Mutations in a nanobody modelled against RutC

A glutamine on a helix of aminoacrylate peracid reductase RutC, the target, lay at the centre of the site, with two aspartates nearby. The binder was a nanobody (VHH) of 120 residues. All structures and outcomes described here were predicted by computation, and none was measured.

Target sequence: MLDIKRIETNQRMSRVVQCNGFTFLGGQTATDRTQDIKGQTAQVLAKIDNFLAQAGLDKTRILTAQVWLSDIQADFAGMNEVWDAWAPEGHAPARATVESRLAAPDLLVEITVVAAG

Starting nanobody: QVQLQESGGGLVQPGGSLRLSCAASGLLSEHVIMSWYRQAPGKERELVATTRSRTGAIQYADSVKGRFTISRDNAKNTVSLQMNSLKPEDTAVYYCNLKNSINFKEYEYWGQGTQVTVSS

Predicted complex (target, then binder):
């Protein structure tokens, strides 16, 4: 029977789930949605860093990342500028980036990750 | 190539209003981001307001929220900034900015700027 650990759980979701040497983060979005794509991406990555730290991990342990952009044509370059500055040298995750409508019209980016540990 | 032409700056008393306009010429994608920036003497250029053509999303700097309104006229490829309740601290050169994304490459363009002076 595999043990499952959950962090910040409510009726709808857990922000972090750990099982069998993997840590799954929920999708992260910006709190201050008045910022442009670079500001929103920075907020999202800071949240990921924080949740990984709560799970005893850091960004070098990230295995996969899924990036959703509300307008990939407009925001791919700006998101990547912030991502590339943040991504750990030699430990870049397996990343997919796609376009999707997000939960609110002023959300520009959402990111979820899976980490080892 | 894209060219930007700002207009509508000038001298106004505190509490007054101005409407800035920026007309874009050239080939624009559906994914343009048009913004107003401003730069006061001795200060760094700062974002004032932004609008996104495809999603309609709008962002404002906190210092202007509730007083300034950005709008876009798609028929004329023009973005406007309605500036109400002007204060001396709004005095700056206002620049139109456009980011045009084509084939996932971003191309950024700046207008020449228009002076806004709020008399003190």
């Amino acid at each position: 029977m595999l043990d499952i650990k959950r962090i910040e759980t409510n009726q709808r979701m857990s922000r972090v789930v750990q099982c069998n040497g993997f840590t799954f983060l929920g999708g992260q979005t910006a709190t201050d949605r008045t910022q442009d794509i670079k500001g929103q991406t920075a907020q999202v990555l800071a949240k990921i860093d924080n949740f990984l730290a709560q799970a005893g991990l850091d960004k070098t342990r990230i295995l996969t990342a899924q990036v959703w952009l509300s307008d990939i044509q407009a925001d791919f370059a700006g998101m990547n500028e912030v991502w590339d500055a943040w991504a750990p040298e030699g430990h870049a995750p397996a990343r997919a980036t796609v376009e999707s409508r997000l939960a609110a019209p002023d959300l520009l980016v959402e990111i979820t990750v899976v980490a080892a540990g | 190539q894209v060219q930007l032409q700002e207009s509508g700056g000038g001298l106004v008393q505190p509490g007054g209003s101005l409407r800035l306009s920026c007309a874009a010429s050239g080939l624009l994608s559906e994914h343009v981001i048009m913004s107003w920036y401003r730069q006061a003497p001795g200060k760094e250029r700062e974002l004032v307001a932004t609008t996104r053509s495809r999603t309609g999303a709008i962002q404002y700097a906190d210092s202007v929220k509730g007083r300034f309104t950005i709008s876009r006229d798609n028929a004329k490829n023009t973005v406007s900034l309605q500036m109400n309740s002007l204060k001396p601290e709004d005095t700056a050169v206002y620049y139109c900015n456009l980011k045009n994304s084509i084939n996932f490459k971003e191309y950024e363009y700046w207008g020449q700027g228009t002076q806004v002076t709020v008399s003190s």

Numbering is sequential along each chain and follows no antibody scheme. Every mutation was made in the binder, starting from the best design so far, called the parent.

In the starting model, the binder's CDR3 lay over the target's Gln73, with Ser101 hydrogen bonding to it and Phe104 resting against Ile72, Gln73 and Phe76. In CDR1, His31 hydrogen bonded to target Asp71. In CDR2, Arg52 and Arg54 formed salt bridges with target Asp75 and Glu99, respectively.

Round 1 changed Asn103 to Thr, which on this prediction would weaken binding. The CDR3 asparagine had only grazed target Gln73, yet the variant could not be placed reliably on the target. So light a contact does not explain the loss, although a β-branched residue may have disturbed the shape of the loop.

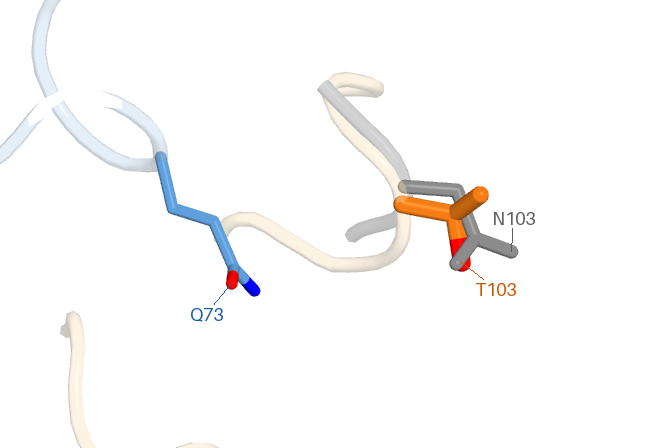
Asn103 to Thr beside target Gln73, with the old side chain in gray, the new one in orange and target residues in blue. The close-ups each come from a single predicted structure, whose polar contacts are dashed; the discussion ignores those that don't recur across predictions.

In round 2, the Thr55 to His variant was probably a weaker binder than the parent. Thr55, in CDR2, had sat at the edge of target Ser70 and Asp71, and the histidine variant gave no dependable model of the complex. There may have been too little room for a ring.

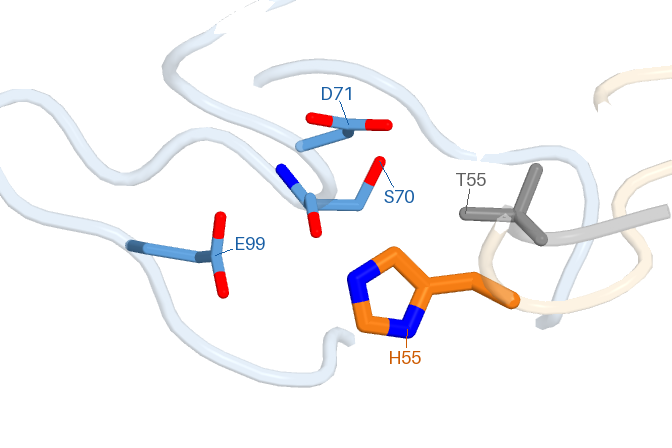
Thr55 to His, with target Ser70, Asp71 and Glu99.

Round 3 introduced Arg52 to Trp, and the predicted verdict was a large impairment of binding. The arginine had paired with target Asp75 while leaning on Leu108. Tryptophan offers ample nonpolar surface but no charge to answer a carboxylate, which may be why no convincing pose emerged.

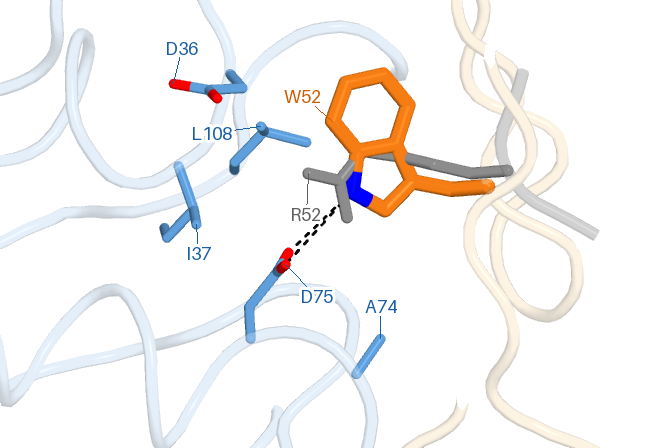
Arg52 to Trp, with target Asp36, Ile37, Ala74, Asp75 and Leu108.

After Ser101 to Tyr in round 4, the binder was predicted to hold the target far more tightly than the parent did. The serine's hydrogen bonds to target Gln73 were lost, but the tyrosine lay against both Gln73 and Ala74, and binder residues 103 and 104 gained backbone hydrogen bonds to Gln73. The ring appeared to cover more of the helix while letting CDR3 settle around the glutamine. This variant became the parent.

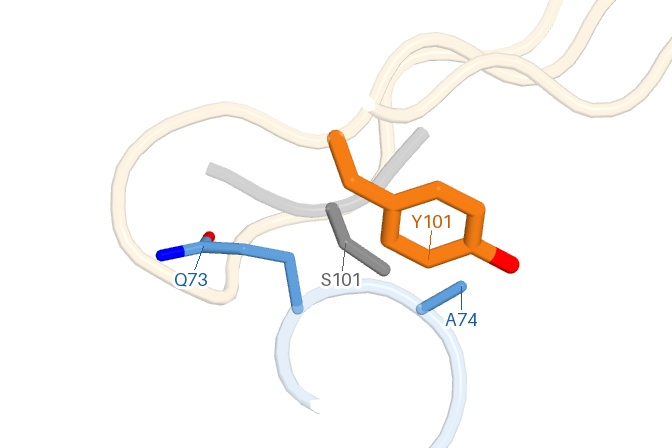
Ser101 to Tyr, with target Gln73 and Ala74.

Round 5 combined His31 to Tyr with Ile33 to His, a CDR1 pair predicted to strengthen binding. His31 had hydrogen bonded to target Asp71 and touched Asp71 and Gln73. The longer tyrosine kept that packing, extended it to Ile72 and Glu99, and hydrogen bonded to Glu99 instead. His33 supplied a hydrogen bond to Asp71, where isoleucine had merely brushed Ala74.

Elsewhere in the binder, Arg52 gained a salt bridge to target Asp71, and Gln59 stopped packing against target Thr34. Placing donors beside both acids plausibly helped, but neither mutation could be credited alone. Both were carried forward.

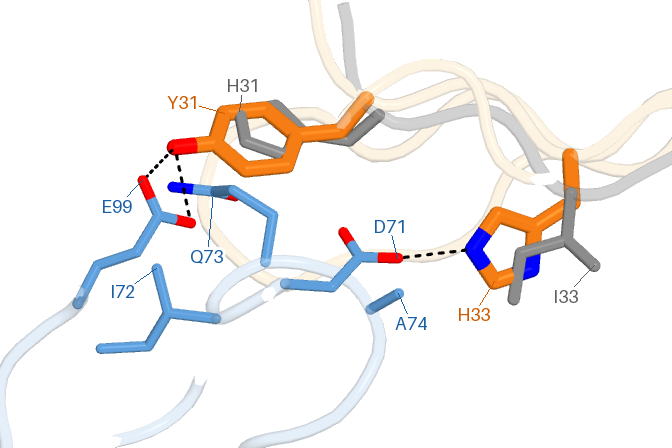
His31 to Tyr and Ile33 to His, with target Asp71, Ile72, Gln73, Ala74 and Glu99.

In round 6, the Arg52 to Thr variant was probably much the weaker binder. In the parent, the arginine now bridged target Asp71 and Asp75 and still lay against Leu108. Threonine, short and neutral, scarcely reached Asp71, and the binder's Tyr31 also lost its packing on that residue.

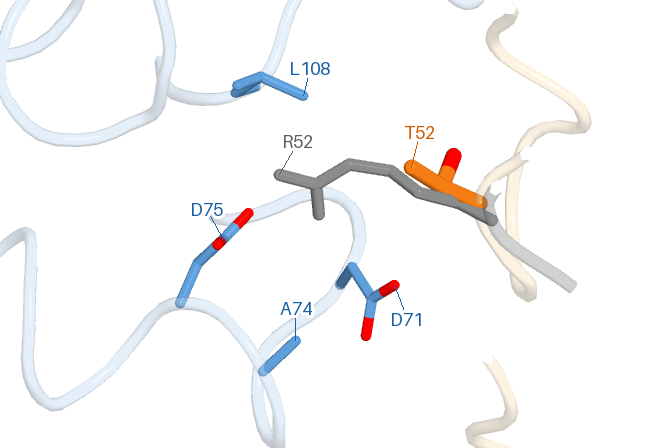
Arg52 to Thr, with target Asp71, Ala74, Asp75 and Leu108.

With Arg52 to Ala in round 7, the computed verdict was again a large impairment. Alanine kept only a faint contact with target Asp71, giving up the salt bridges and the packing on Leu108. Since small residues failed as the bulky tryptophan had, the likely requirement was positive charge with enough reach to meet the aspartates.

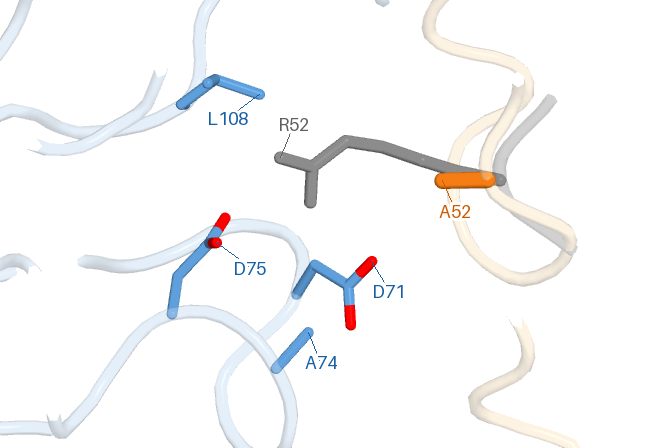
Arg52 to Ala, with target Asp71, Ala74, Asp75 and Leu108.

After Tyr101 to Phe in round 8, the binder was expected to hold on about as tightly as the parent. Phenylalanine covered target Gln73 and Ala74 just as tyrosine had, suggesting that the ring mattered and the hydroxyl added little. The parent kept its tyrosine.

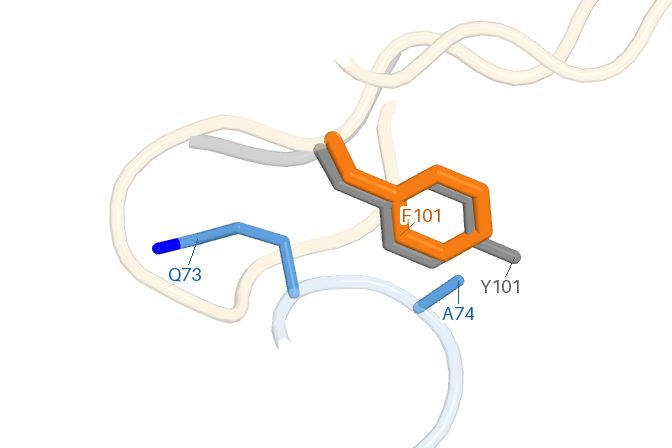
Tyr101 to Phe, with target Gln73 and Ala74.

Round 9 changed Asn103 to Asp, which on this prediction would leave binding much the same. Both residues hydrogen bonded to target Gln73 through their own backbone, so the contact did not need the side-chain amide. Aspartate also closely matches asparagine in shape, which may explain why it was tolerated when threonine, in an earlier parent, was not. Asn103 was retained.

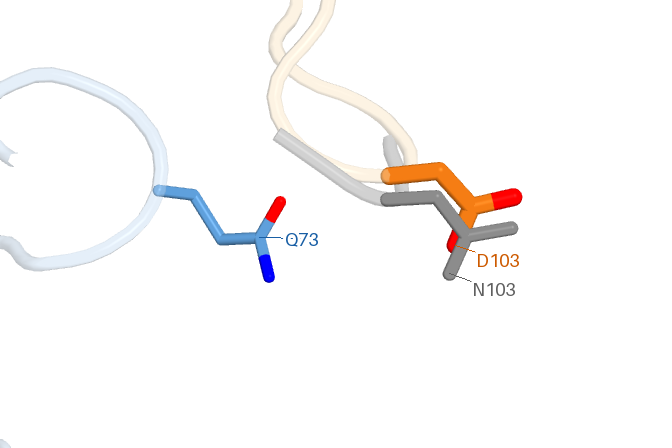
Asn103 to Asp, with target Gln73.

In round 10, the variant carrying Arg54 to Ile and Phe104 to Trp was probably a weaker binder than the parent. Isoleucine still touched target Asp71 but could not replace the arginine's salt bridge to Glu99. Tryptophan preserved the backbone hydrogen bond to target Gln73 and the packing on Gln73 and Phe76, but lost Ile72. Either loss, or both, could have been responsible.

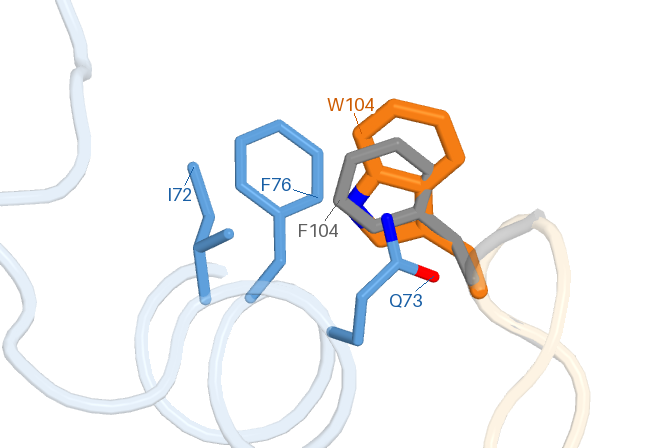
Phe104 to Trp, with target Ile72, Gln73 and Phe76.

Round 11 introduced Ile102 to Gln together with Phe104 to His, and the predicted result was impaired binding. Residue 102 only skimmed target Gln73 before and after. His104 kept its backbone hydrogen bond and packing with Gln73 but no longer met Ile72 or Phe76. A smaller, more polar ring seemed a poor match for that hydrophobic patch, although an effect of Gln102 could not be excluded.

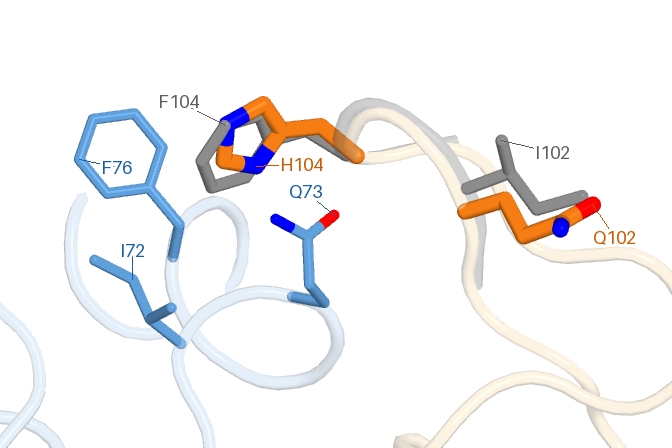
Phe104 to His and Ile102 to Gln, with target Ile72, Gln73 and Phe76.

After His33 to Leu and Tyr101 to Trp in round 12, the binder was predicted to grip more loosely than the parent. Leucine lost the histidine's hydrogen bond to target Asp71 and made no lasting contact, while the binder's Tyr31 also slipped off Asp71. Tryptophan still covered target Gln73 and Ala74 and added a hydrogen bond to the Gln73 backbone.

At the periphery, the binder's Gln59 traded a hydrogen bond to the backbone of target Thr34 for packing on Asp36, and its Lys65 gained a hydrogen bond to Thr34. The losses around Asp71 offered the simplest explanation, but the two mutations were not tested separately.

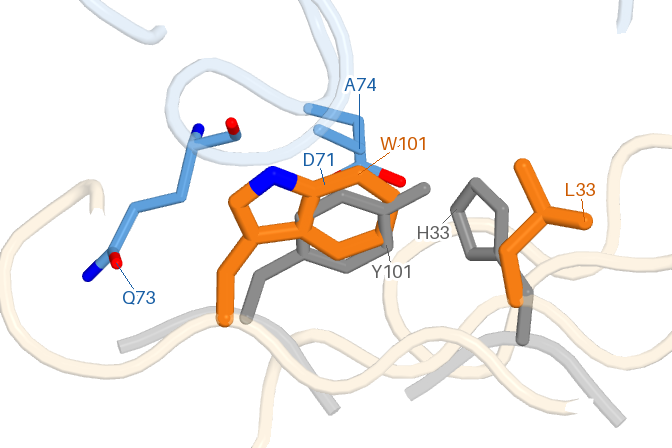
Tyr101 to Trp and His33 to Leu, with target Asp71, Gln73 and Ala74.

Round 13 changed Tyr101 to Leu, which on this prediction would make binding far weaker. Tyrosine had rested on target Gln73 and Ala74, whereas the leucine variant found no reliable pose. Given that phenylalanine had been tolerated, the position seemed to need a flat aromatic face, with hydrophobicity alone insufficient.

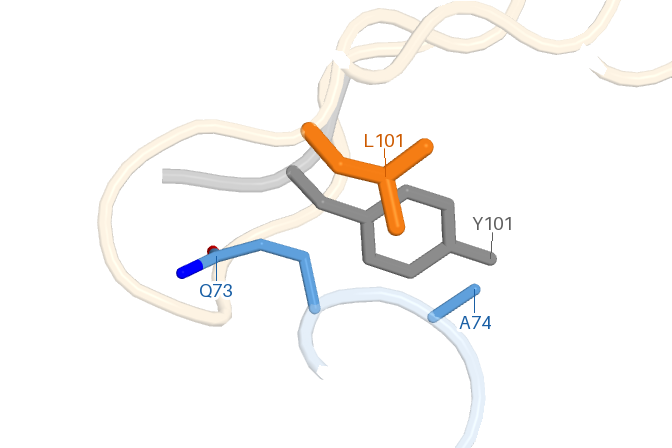
Tyr101 to Leu, with target Gln73 and Ala74.

In round 14, the Ala57 to Leu variant was probably a stronger binder than the parent. The CDR2 alanine had hardly reached target Pro105, while leucine packed against both Pro105 and Asp106. The added contact with this loop, where proline presents a nonpolar ring, apparently outweighed the loss of the hydrogen bond from binder Gln59 to the backbone of target Thr34. The variant became the parent.

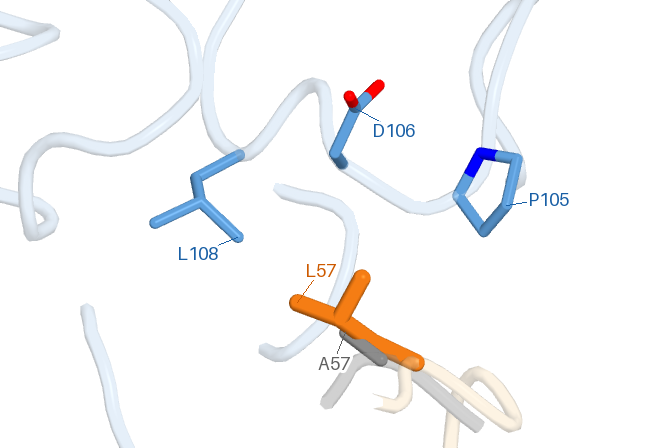
Ala57 to Leu, with target Pro105, Asp106 and Leu108.

With Arg52 to Glu in round 15, the computed verdict was severely impaired binding. The arginine had engaged target Asp71, Asp75 and Leu108, and without it the complex could not be modelled with confidence. A carboxylate here would remove the salt bridges and presumably repel the aspartates, consistent with the need for positive charge suggested by the other replacements.

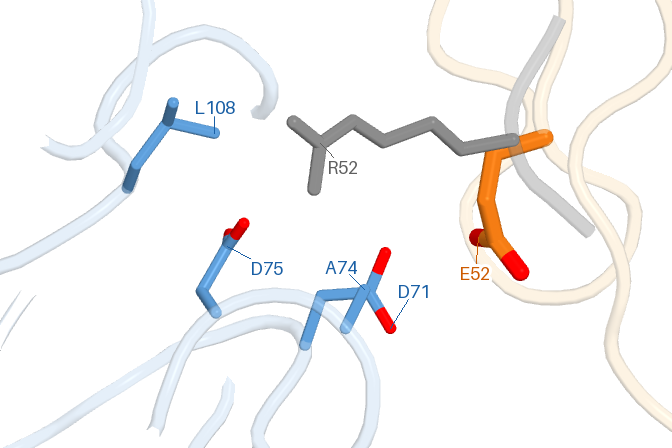
Arg52 to Glu, laid onto the parent's pose, with target Asp71, Ala74, Asp75 and Leu108.

After Arg54 to Lys in round 16, the binder was expected to hold on about as well as the parent. Lysine preserved the salt bridge to target Glu99, although it no longer packed against that residue and binder Tyr31 lost contact with target Asp71 and Ile72. Keeping the charge appeared to be enough, and the parent was left unchanged.

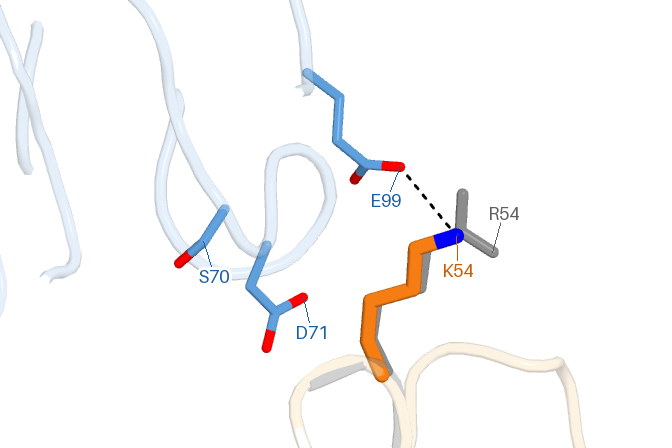
Arg54 to Lys, with target Ser70, Asp71 and Glu99.

The best design overall was that of round 14, carrying His31 to Tyr, Ile33 to His, Ala57 to Leu and Ser101 to Tyr. Its interface was modelled with confidence, and it was predicted to bind far better than the starting nanobody.

Final nanobody: QVQLQESGGGLVQPGGSLRLSCAASGLLSEYVHMSWYRQAPGKERELVATTRSRTGLIQYADSVKGRFTISRDNAKNTVSLQMNSLKPEDTAVYYCNLKNYINFKEYEYWGQGTQVTVSS

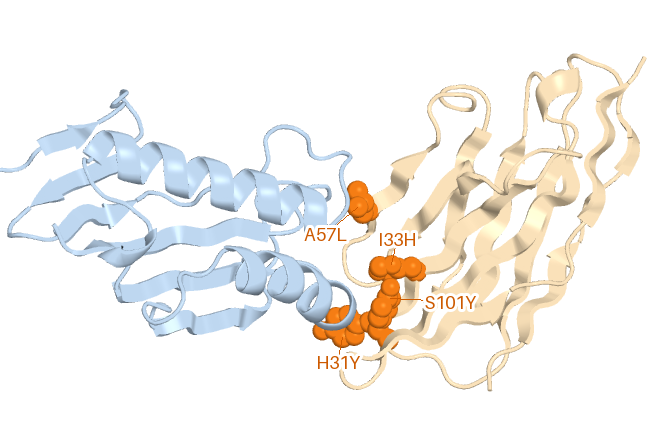
The final complex, with the target in pale blue, the binder in pale orange and side chains that differ from the start as orange spheres.

Taken together, the predictions favored a binder that covered the target's helix with aromatic rings and met the surrounding acids with cations and hydrogen-bond donors. Binder position 52 called for arginine, bridging target Asp71 and Asp75, and position 101 for tyrosine or phenylalanine over Gln73 and Ala74. Position 54 accepted arginine or lysine opposite target Glu99. Tyr31 and His33 were favored as a pair, serving target Glu99 and Asp71, and leucine at 57 extended the interface to target Pro105 and Asp106. In CDR3, asparagine or aspartate at 103 and phenylalanine at 104 presented backbone to target Gln73, with that phenylalanine also covering Ile72 and Phe76.

The predictions argued most strongly against neutral or acidic residues at binder position 52 and leucine at 101, and also against histidine at 55 and threonine at 103. Leucine at 33, isoleucine at 54, glutamine at 102 and tryptophan or histidine at 104 were disfavored less certainly, as was tryptophan at 101, because each was tried only alongside another mutation.